# Minibinder designs against a Paenibacillus TfoX N-terminal domain-containing protein

The target was a TfoX N-terminal domain-containing protein from Paenibacillus.

Target sequence: MLYIGKLCLKYEGKAFASFFEEEMVFKLSGAPHANALQLAGAQLFDPSGKKRPMKDWVQVPYAHVESWMDYAEAALNQLREAGA

Starting binder sequence: NNEEISDREQLRRALLLNPLVGFLFALVGEGDESEDVKEIIKEFEALVKLPKSRELEKLEEIKEEAKKRLKKYSDKDIDKKFERMRVIVKALQ

Structure prediction before any mutation:
């Protein structure tokens, strides 16, 4: 998959994770969303920088790289469940 | 059979490739399509398919190849990006 501008992971054409400014961003809801936002330095994804964050997307700092896999899996599972 | 990989491993490989390419583009510029950058990306694609035990060794080989191919960037700048990549490779194993 060619990545230009933003690198992302997709399932059935729908993005659920993205690499942005050396951090990962995950589309999350429910408990995973709340848990990710509790990580130090995590924030809602605001790609414009104009204080208009995307509510479902949590940007997780590089310092928490050891949790990226768990959040990627949560995001993918939630996307699969939403499509069912 | 031994060649089938789990859904979690498929996801790990995809997740790992993203930041490796991302840090490369942070160095050389987003969407760089030079032949040298394309070859380095191919090496990252090969890395994520290796057994986990070979990933760090391969990353070091790619770093040395990047130094040979990307002459307009200092060894120090290349080392900095690859050290960040090394942390990610370890963390996702």
């Amino acid at each position: 998959m060619l990545y230009i501008g933003k690198l992302c992971l997709k399932y059935e054409g729908k993005a659920f994770a993205s690499f942005f400014e050396e951090e990962m961003v995950f589309k999350l809801s429910g408990a995973p969303h709340a848990n990710a936002l509790q990580l130090a330095g995590a924030q809602l994804f605001d790609p414009s920088g104009k204080k208009r964050p995307m509510k479902d997307w949590v940007q997780v700092p590089y310092a928490h790289v050891e949790s990226w896999m768990d959040y990627a899996e949560a995001a993918l599972n939630q996307l699969r469940e939403a499509g069912a | 059979n031994n060649e089938e990989i789990s859904d979690r491993e498929q996801l790990r490989r995809a997740l790992l490739l993203n930041p490796l390419v991302g840090f490369l583009f942070a160095l050389v510029g987003e969407g760089d399509e030079s032949e040298d950058v394309k070859e380095i990306i191919k090496e990252f694609e090969a890395l994520v398919k290796l057994p986990k035990s070979r990933e760090l060794e391969k990353l070091e080989e790619i770093k040395e190849e990047a130094k040979k191919r990307l002459k307009k960037y200092s060894d120090k700048d290349i080392d900095k990006k690859f050290e960040r990549m090394r942390v990610i490779v370890k963390a996702l194993q």

All structures and outcomes here were computed, and none was confirmed by experiment.

## Design 1: p.Asn18Val

Asn18, in the binder's first helix, rested against the target's loop residue Leu7. With valine in its place, the design was predicted to bind better than the starting sequence and became the working design.

Val18 kept the Leu7 contact and also reached Leu9 and Phe19 on the target's strands. These greasy side chains offer an amide no hydrogen-bonding partner, so a small, branched hydrocarbon probably suited them better.

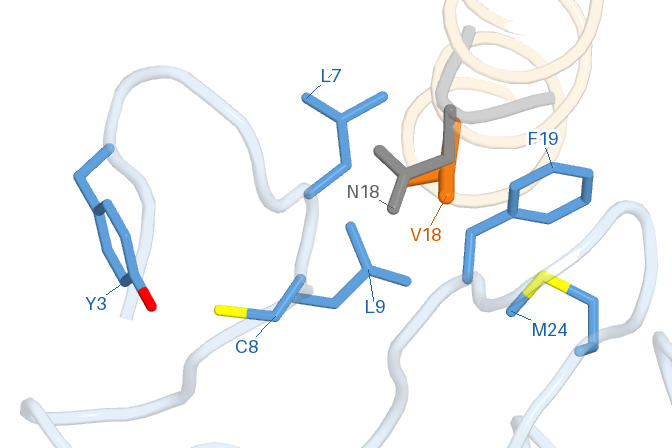
The p.Asn18Val swap, with the old side chain in gray, the new one in orange and target residues, including Leu7, Leu9 and Phe19, in blue. Each close-up shows one of several predicted models, with close polar atoms joined by dashes; only those that persist from model to model count as bonds in the text.

## Design 2: p.Gly22Ala

Binder Gly22, a turn further along helix 1, only grazed target Leu7 and Phe19. The swap to alanine was predicted to bind worse and was dropped.

Ala22 leaned on target Phe19, while binder Pro19 lost touch with target Trp68. Even a methyl group may have been enough to prop the helix away from the surface.

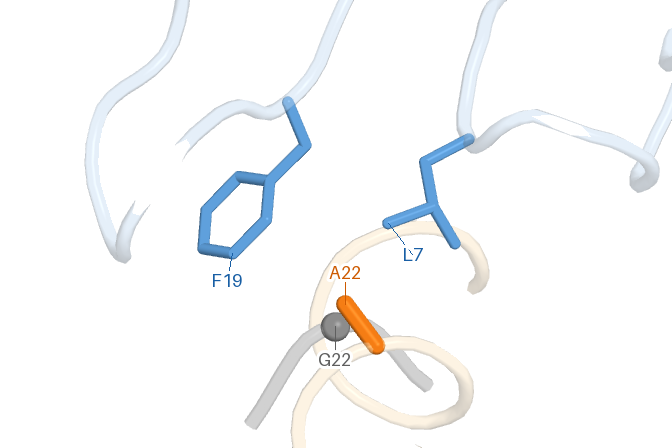
The p.Gly22Ala swap beside target Leu7 and Phe19.

## Design 3: p.Phe23Tyr + p.Glu83Tyr

Binder Phe23 in helix 1 lay against target Phe19, Glu22 and Tyr62, and Glu83 in helix 4 brushed Tyr62. Changing both to tyrosine left predicted binding about the same, so the working design stood.

Tyr23 hydrogen-bonded to the backbone of target Glu22 but gave up Tyr62, and Tyr83 found no lasting partner. Binder Arg84 also lost its backbone hydrogen bond to Tyr62. The gains and losses may have cancelled.

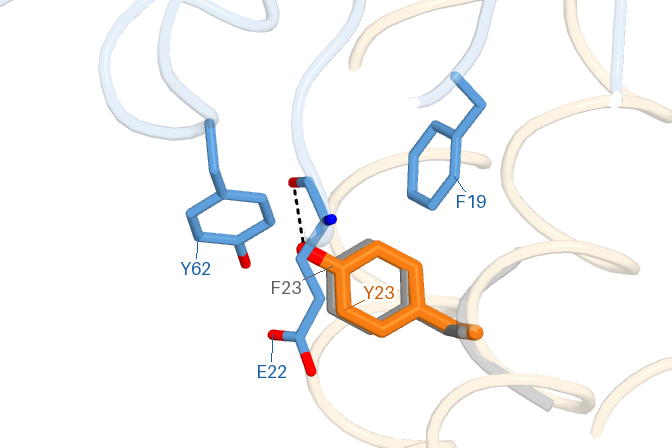
The p.Phe23Tyr swap with target Phe19, Glu22 and Tyr62.

## Design 4: p.Gly22Asn

This swap put a polar side chain at binder Gly22, which had sat just within reach of target Leu7 and Phe19. The design was predicted to bind worse and was set aside.

Like alanine, Asn22 pressed against target Phe19, and binder Pro19 again parted from target Trp68. The same response to polar and nonpolar side chains suggested a shortage of room.

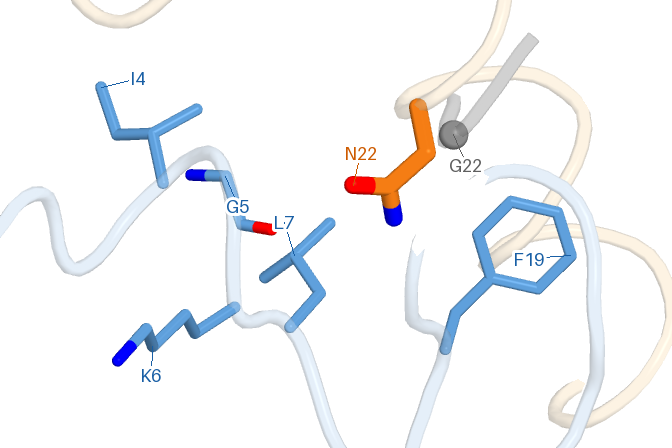
The p.Gly22Asn swap near target Lys6, Leu7 and Phe19.

## Design 5: p.Phe23Lys

Lysine replaced binder Phe23, whose ring had touched target Phe19, Glu22 and Tyr62. Predicted binding was worse, and the swap was not kept.

Lys23 formed a salt bridge with target Glu22 but touched neither aromatic residue. Meanwhile, binder Arg84 lost both its own salt bridge to Glu22 and its backbone hydrogen bond to Tyr62. The added positive charge may have unsettled this corner, competing for an acid that already had partners.

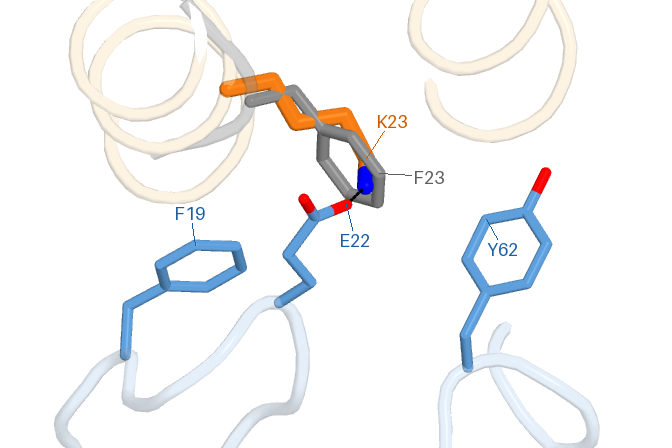
The p.Phe23Lys swap among target Phe19, Glu22 and Tyr62.

## Design 6: p.Pro19Thr + p.Phe23Glu

Both swaps fell in helix 1, where Pro19 touched target Phe19 and Trp68, and Phe23 touched target Phe19, Glu22 and Tyr62. The pair was predicted to bind better and joined Val18 in the working design.

Thr19 kept proline's partners and added target Met24. Glu23 still touched Phe19, though it sat near the like charge of target Glu22. Binder Arg84 drew against Glu22 and hydrogen-bonded to its backbone, while binder Leu15 lost target Ala72 and Val18 lost target Phe19. Threonine may have fitted the hydrophobic patch more fully, and it restored the backbone NH that proline lacks. Neither swap was tested alone, however, so the credit could not be divided.

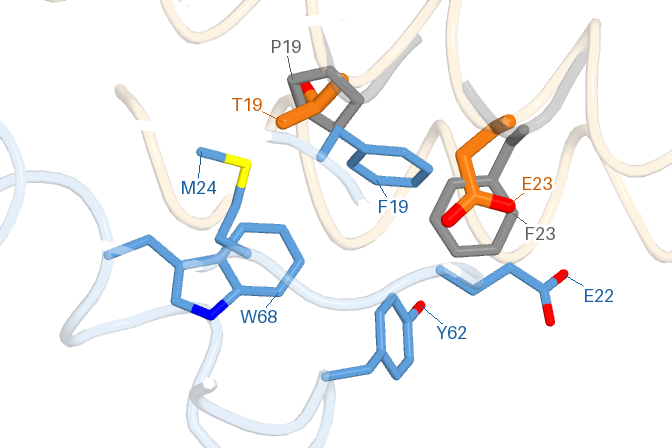
The p.Pro19Thr + p.Phe23Glu swaps with target Phe19, Glu22, Met24, Tyr62 and Trp68.

## Design 7: p.Thr19Ile + p.Gly22Phe

Binder Thr19 nestled among target Phe19, Met24 and Trp68, while Gly22 skimmed Leu7 and Phe19. With both enlarged, the design was predicted to bind worse and went no further.

Ile19 kept threonine's partners, and Phe22 lay against Leu7 and Phe19. Elsewhere, binder Leu15 lost target Trp68, and Arg84 lost its backbone hydrogen bond to target Tyr62. Crowding at position 22 would fit the earlier results, although isoleucine could have contributed.

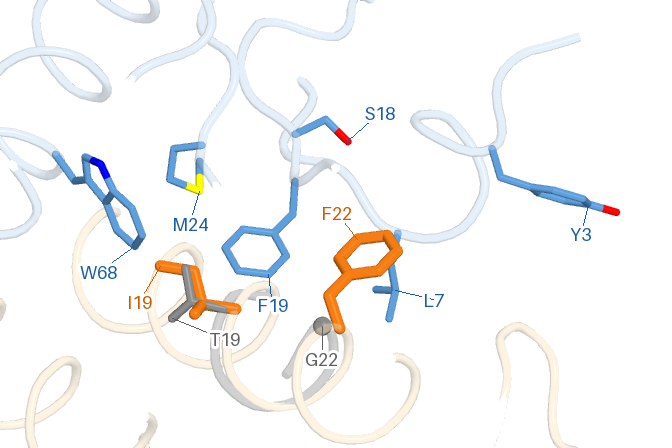
The p.Thr19Ile + p.Gly22Phe swaps with target Leu7, Phe19, Met24 and Trp68.

## Design 8: p.Lys81Gly

Lys81 in binder helix 4 made a salt bridge with target Glu22. Removing its side chain made no real difference to predicted binding, and lysine stayed.

Gly81 had no persistent contact with the target, while binder Glu23 moved against Glu22. The bridge was probably worth little, as is common for ion pairs exposed to water.

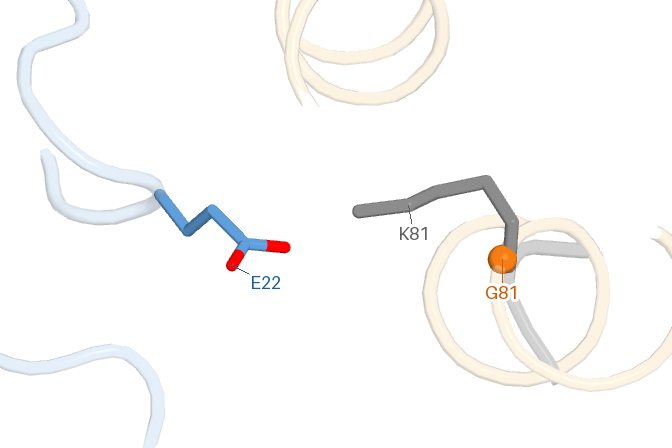
The p.Lys81Gly swap and target Glu22.

## Design 9: p.Asp7Glu + p.Ala26Asn

Near opposite ends of binder helix 1, Asp7 formed a salt bridge with target Arg80 and Ala26 touched target Glu22. The double swap was predicted to bind about as well as the working design and was not adopted.

Glu7 preserved the bridge, and Asn26 still met Glu22. Both sites apparently had space for a somewhat longer side chain.

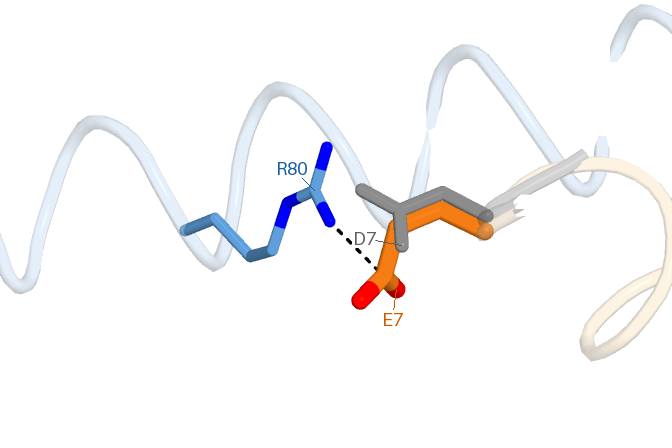
The p.Asp7Glu swap facing target Arg80.

## Design 10: p.Glu23Ser

Binder Glu23 touched target Phe19 and lay close to the negative charge of target Glu22. Serine here was predicted to bind neither better nor worse, so glutamate remained.

Ser23 made only glancing contact with either residue. Relief from repulsion may have offset the lost packing. In any case, the predicted gain in design 6 did not seem to require an acid at this position.

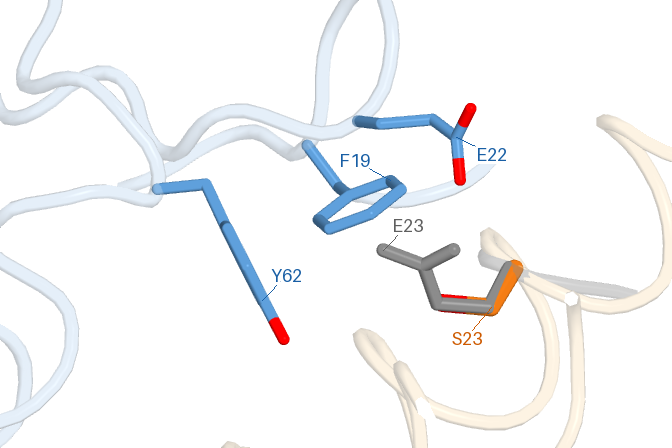
The p.Glu23Ser swap near target Phe19, Glu22 and Tyr62.

## Design 11: p.Gly22Phe + p.Lys81Tyr

Aromatic rings replaced binder Gly22, which lightly touched target Leu7 and Phe19, and binder Lys81, which paired with target Glu22. This design was predicted to bind far worse and was discarded.

Phe22 wedged against Leu7 and Phe19, binder Glu23 lost its Phe19 contact, and Tyr81 scarcely reached Glu22. Since the Lys81 bridge had been dispensable in design 8, bulk at position 22 was the likelier cause. Tyrosine may have added a penalty of its own, and the contacts did not explain the size of the drop.

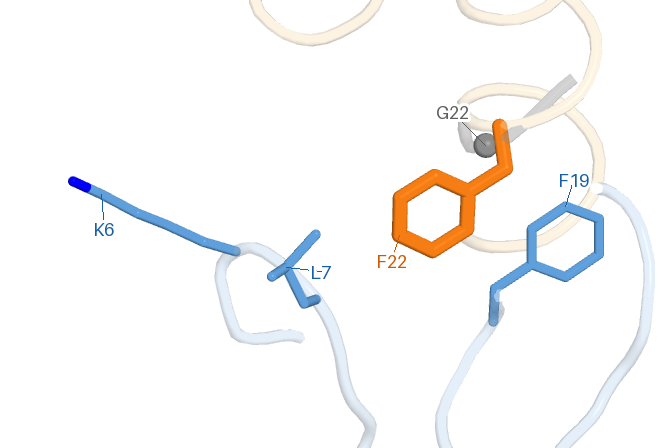
The p.Gly22Phe swap beside target Lys6, Leu7 and Phe19.

## Design 12: p.Arg8Asn

Arg8, early in binder helix 1, lay along Met69 and formed salt bridges with Asp70 and Glu73 on a target helix. With asparagine there, predicted binding was essentially unchanged, and the working design kept arginine.

Asn8 made no salt bridges and only brushed Met69 and Glu73. These charge pairs probably gained little over what the same groups could get from water.

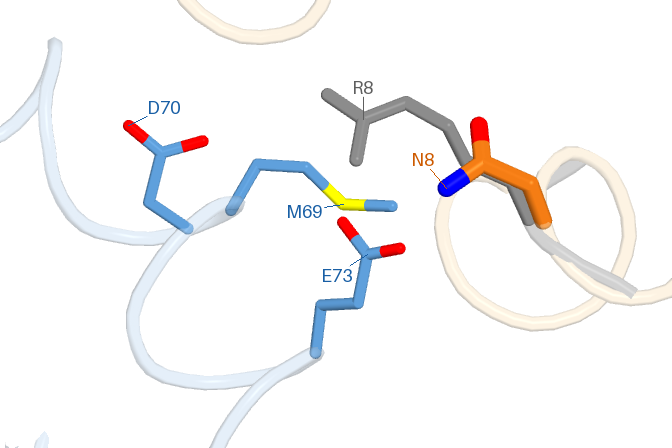
The p.Arg8Asn swap opposite target Met69, Asp70 and Glu73.

## Design 13: p.Thr19Ala + p.Gly22Ala

Alanine replaced both binder Thr19, which contacted target Phe19, Met24 and Trp68, and binder Gly22, at the edge of Leu7 and Phe19. The result was predicted to bind worse and was not carried forward.

Ala19 held only Phe19, and Ala22 pushed against Leu7 and Phe19. Losing Met24 and Trp68 may have hurt, but alanine at position 22 had already been unfavorable alone, so the value of threonine remained uncertain.

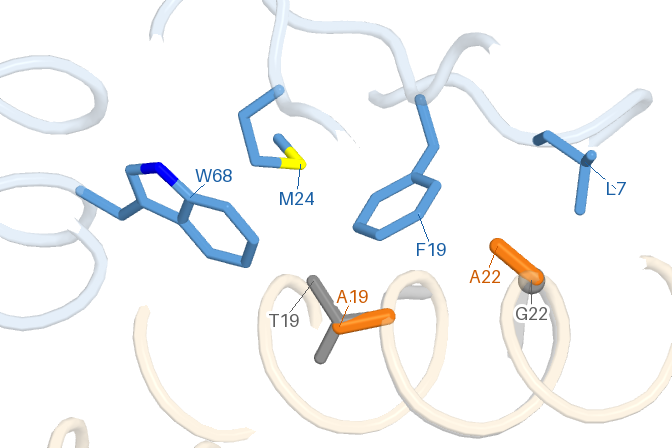
The p.Thr19Ala + p.Gly22Ala swaps with target Leu7, Phe19, Met24 and Trp68.

## Design 14: p.Ala26Ser + p.Glu57Ala

Binder Ala26 rested on target Glu22, whereas Glu57 in helix 3 had no regular contact with the target. Predicted binding held roughly level after the swaps, and neither was retained.

Ser26 added a hydrogen bond to Glu22, and Ala57 stayed off the interface. The new bond probably just replaced one with water.

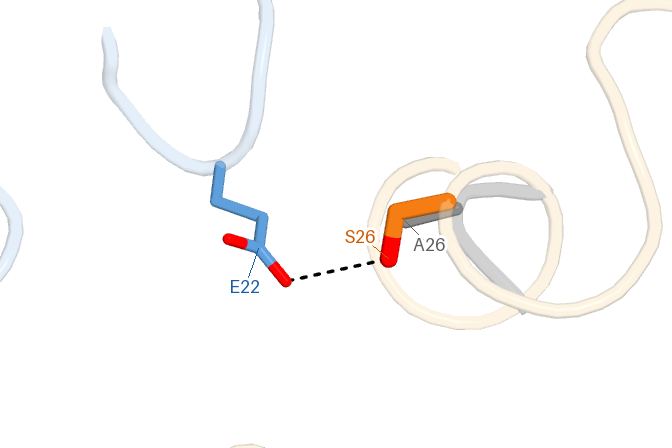
The p.Ala26Ser swap next to target Glu22.

## Design 15: p.Val87Met

Val87 in binder helix 4 sat against the target's loop residue Tyr62. The methionine version was predicted to bind about equally well and was left out.

Despite its length, Met87 made only faint contact with Tyr62. Close packing at this position therefore seemed to matter little.

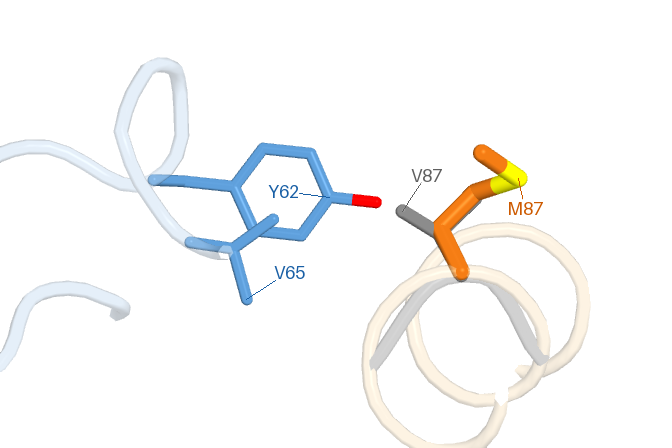
The p.Val87Met swap near target Tyr62 and Val65.

## Design 16: p.Val21Ile + p.Ala91Val

Binder Val21 in helix 1 touched target Leu7, and Ala91 near the end of helix 4 touched target Val65 and Glu66. Enlarging both brought no clear change in predicted binding, and the working design stayed as it was.

Ile21 and Val91 met the same partners as before. The extra carbons apparently fitted without filling any useful new space.

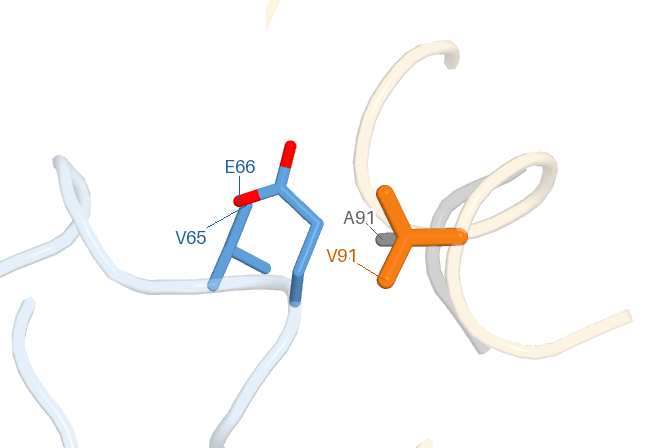
The p.Ala91Val swap against target Val65 and Glu66.

## Design 17: p.Leu17Glu

Leu17 in binder helix 1 contacted Ile4 on a target strand. Glutamate was predicted to bind much as leucine had, and it was not taken up.

Glu17 made no sustained contact with the target. The position probably lay at the rim, where a charge could face water and the Ile4 contact counted for little.

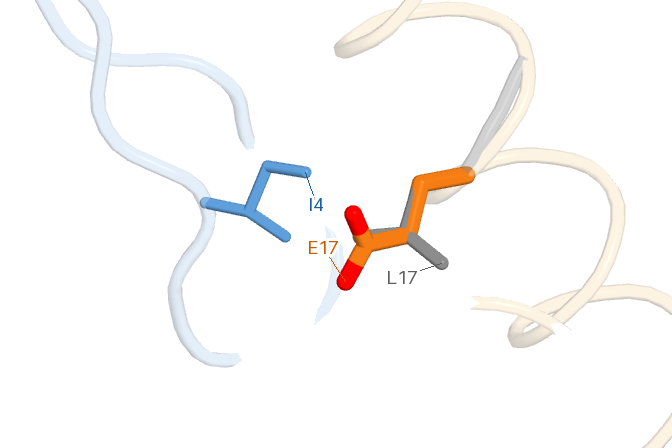
The p.Leu17Glu swap and target Ile4.

## Design 18: p.Glu83Gln + p.Arg84Thr

In binder helix 4, Glu83 grazed target Tyr62. Arg84 lay against target Glu22 and Tyr62, with a salt bridge to Glu22 and backbone hydrogen bonds to both. The pair of swaps was predicted to bind about the same and was not kept.

Thr84 retained only the packing against Tyr62, Gln83 had no stable contact, and binder Ile88 lost target Trp68. The contacts did not explain why so much could go at no apparent cost. They did suggest that the broken Arg84 bonds were not the whole explanation for design 5.

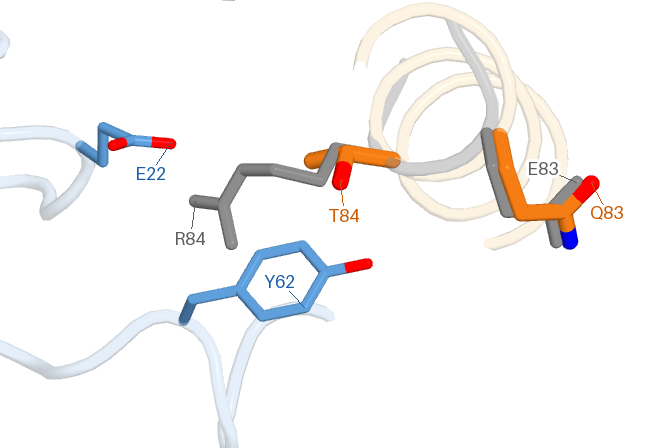
The p.Glu83Gln + p.Arg84Thr swaps with target Glu22 and Tyr62.

## Final design and what the predictions favored

The best overall was design 6, carrying p.Asn18Val + p.Pro19Thr + p.Phe23Glu. It was predicted to bind far better than the starting sequence, with a confidently modelled interface.

Final binder sequence: NNEEISDREQLRRALLLVTLVGELFALVGEGDESEDVKEIIKEFEALVKLPKSRELEKLEEIKEEAKKRLKKYSDKDIDKKFERMRVIVKALQ

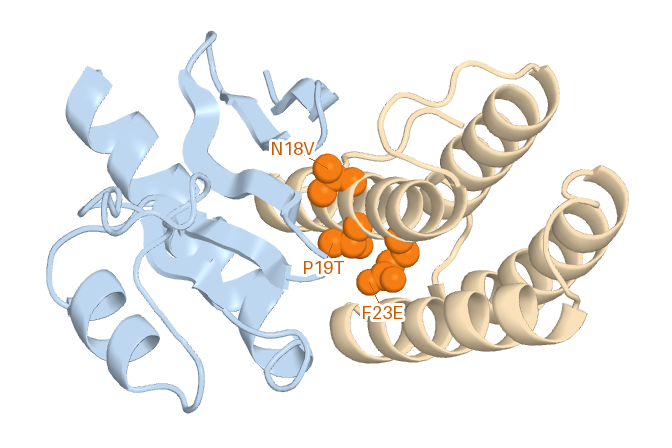
The final complex, with the target in pale blue, the binder in pale orange and the side chains changed from the start as orange spheres.

The predictions favored a close fit between binder helix 1 and the target's hydrophobic face. Binder Leu11 lay among target Leu2, Phe16, Met69, Ala72, Glu73 and Leu76, and Leu15 met target Leu9, Met24, Trp68 and Met69. In helix 4, Ile88 touched target Tyr62 and Trp68. These three were never swapped, so their apparent role as nonpolar anchors rested on the structures alone.

At binder position 18, the predictions favored valine over asparagine, facing target Ile4, Leu7 and Leu9. At position 19, threonine reached target Phe19, Met24 and Trp68 and was favored in combination with p.Phe23Glu. Position 22 was best left as glycine, since every design with a side chain there was predicted to bind worse. Position 23 accepted glutamate or serine alongside Thr19, whereas lysine had fared worse than phenylalanine.

Around this core, the salt bridges from binder Arg8, Lys81 and Arg84 could be removed in separate designs with little predicted effect, and an extra hydrogen bond at position 26 brought no gain. The predictions thus favored compact, largely nonpolar side chains on the hydrophobic patch, no added bulk at binder position 22, and no lysine at position 23.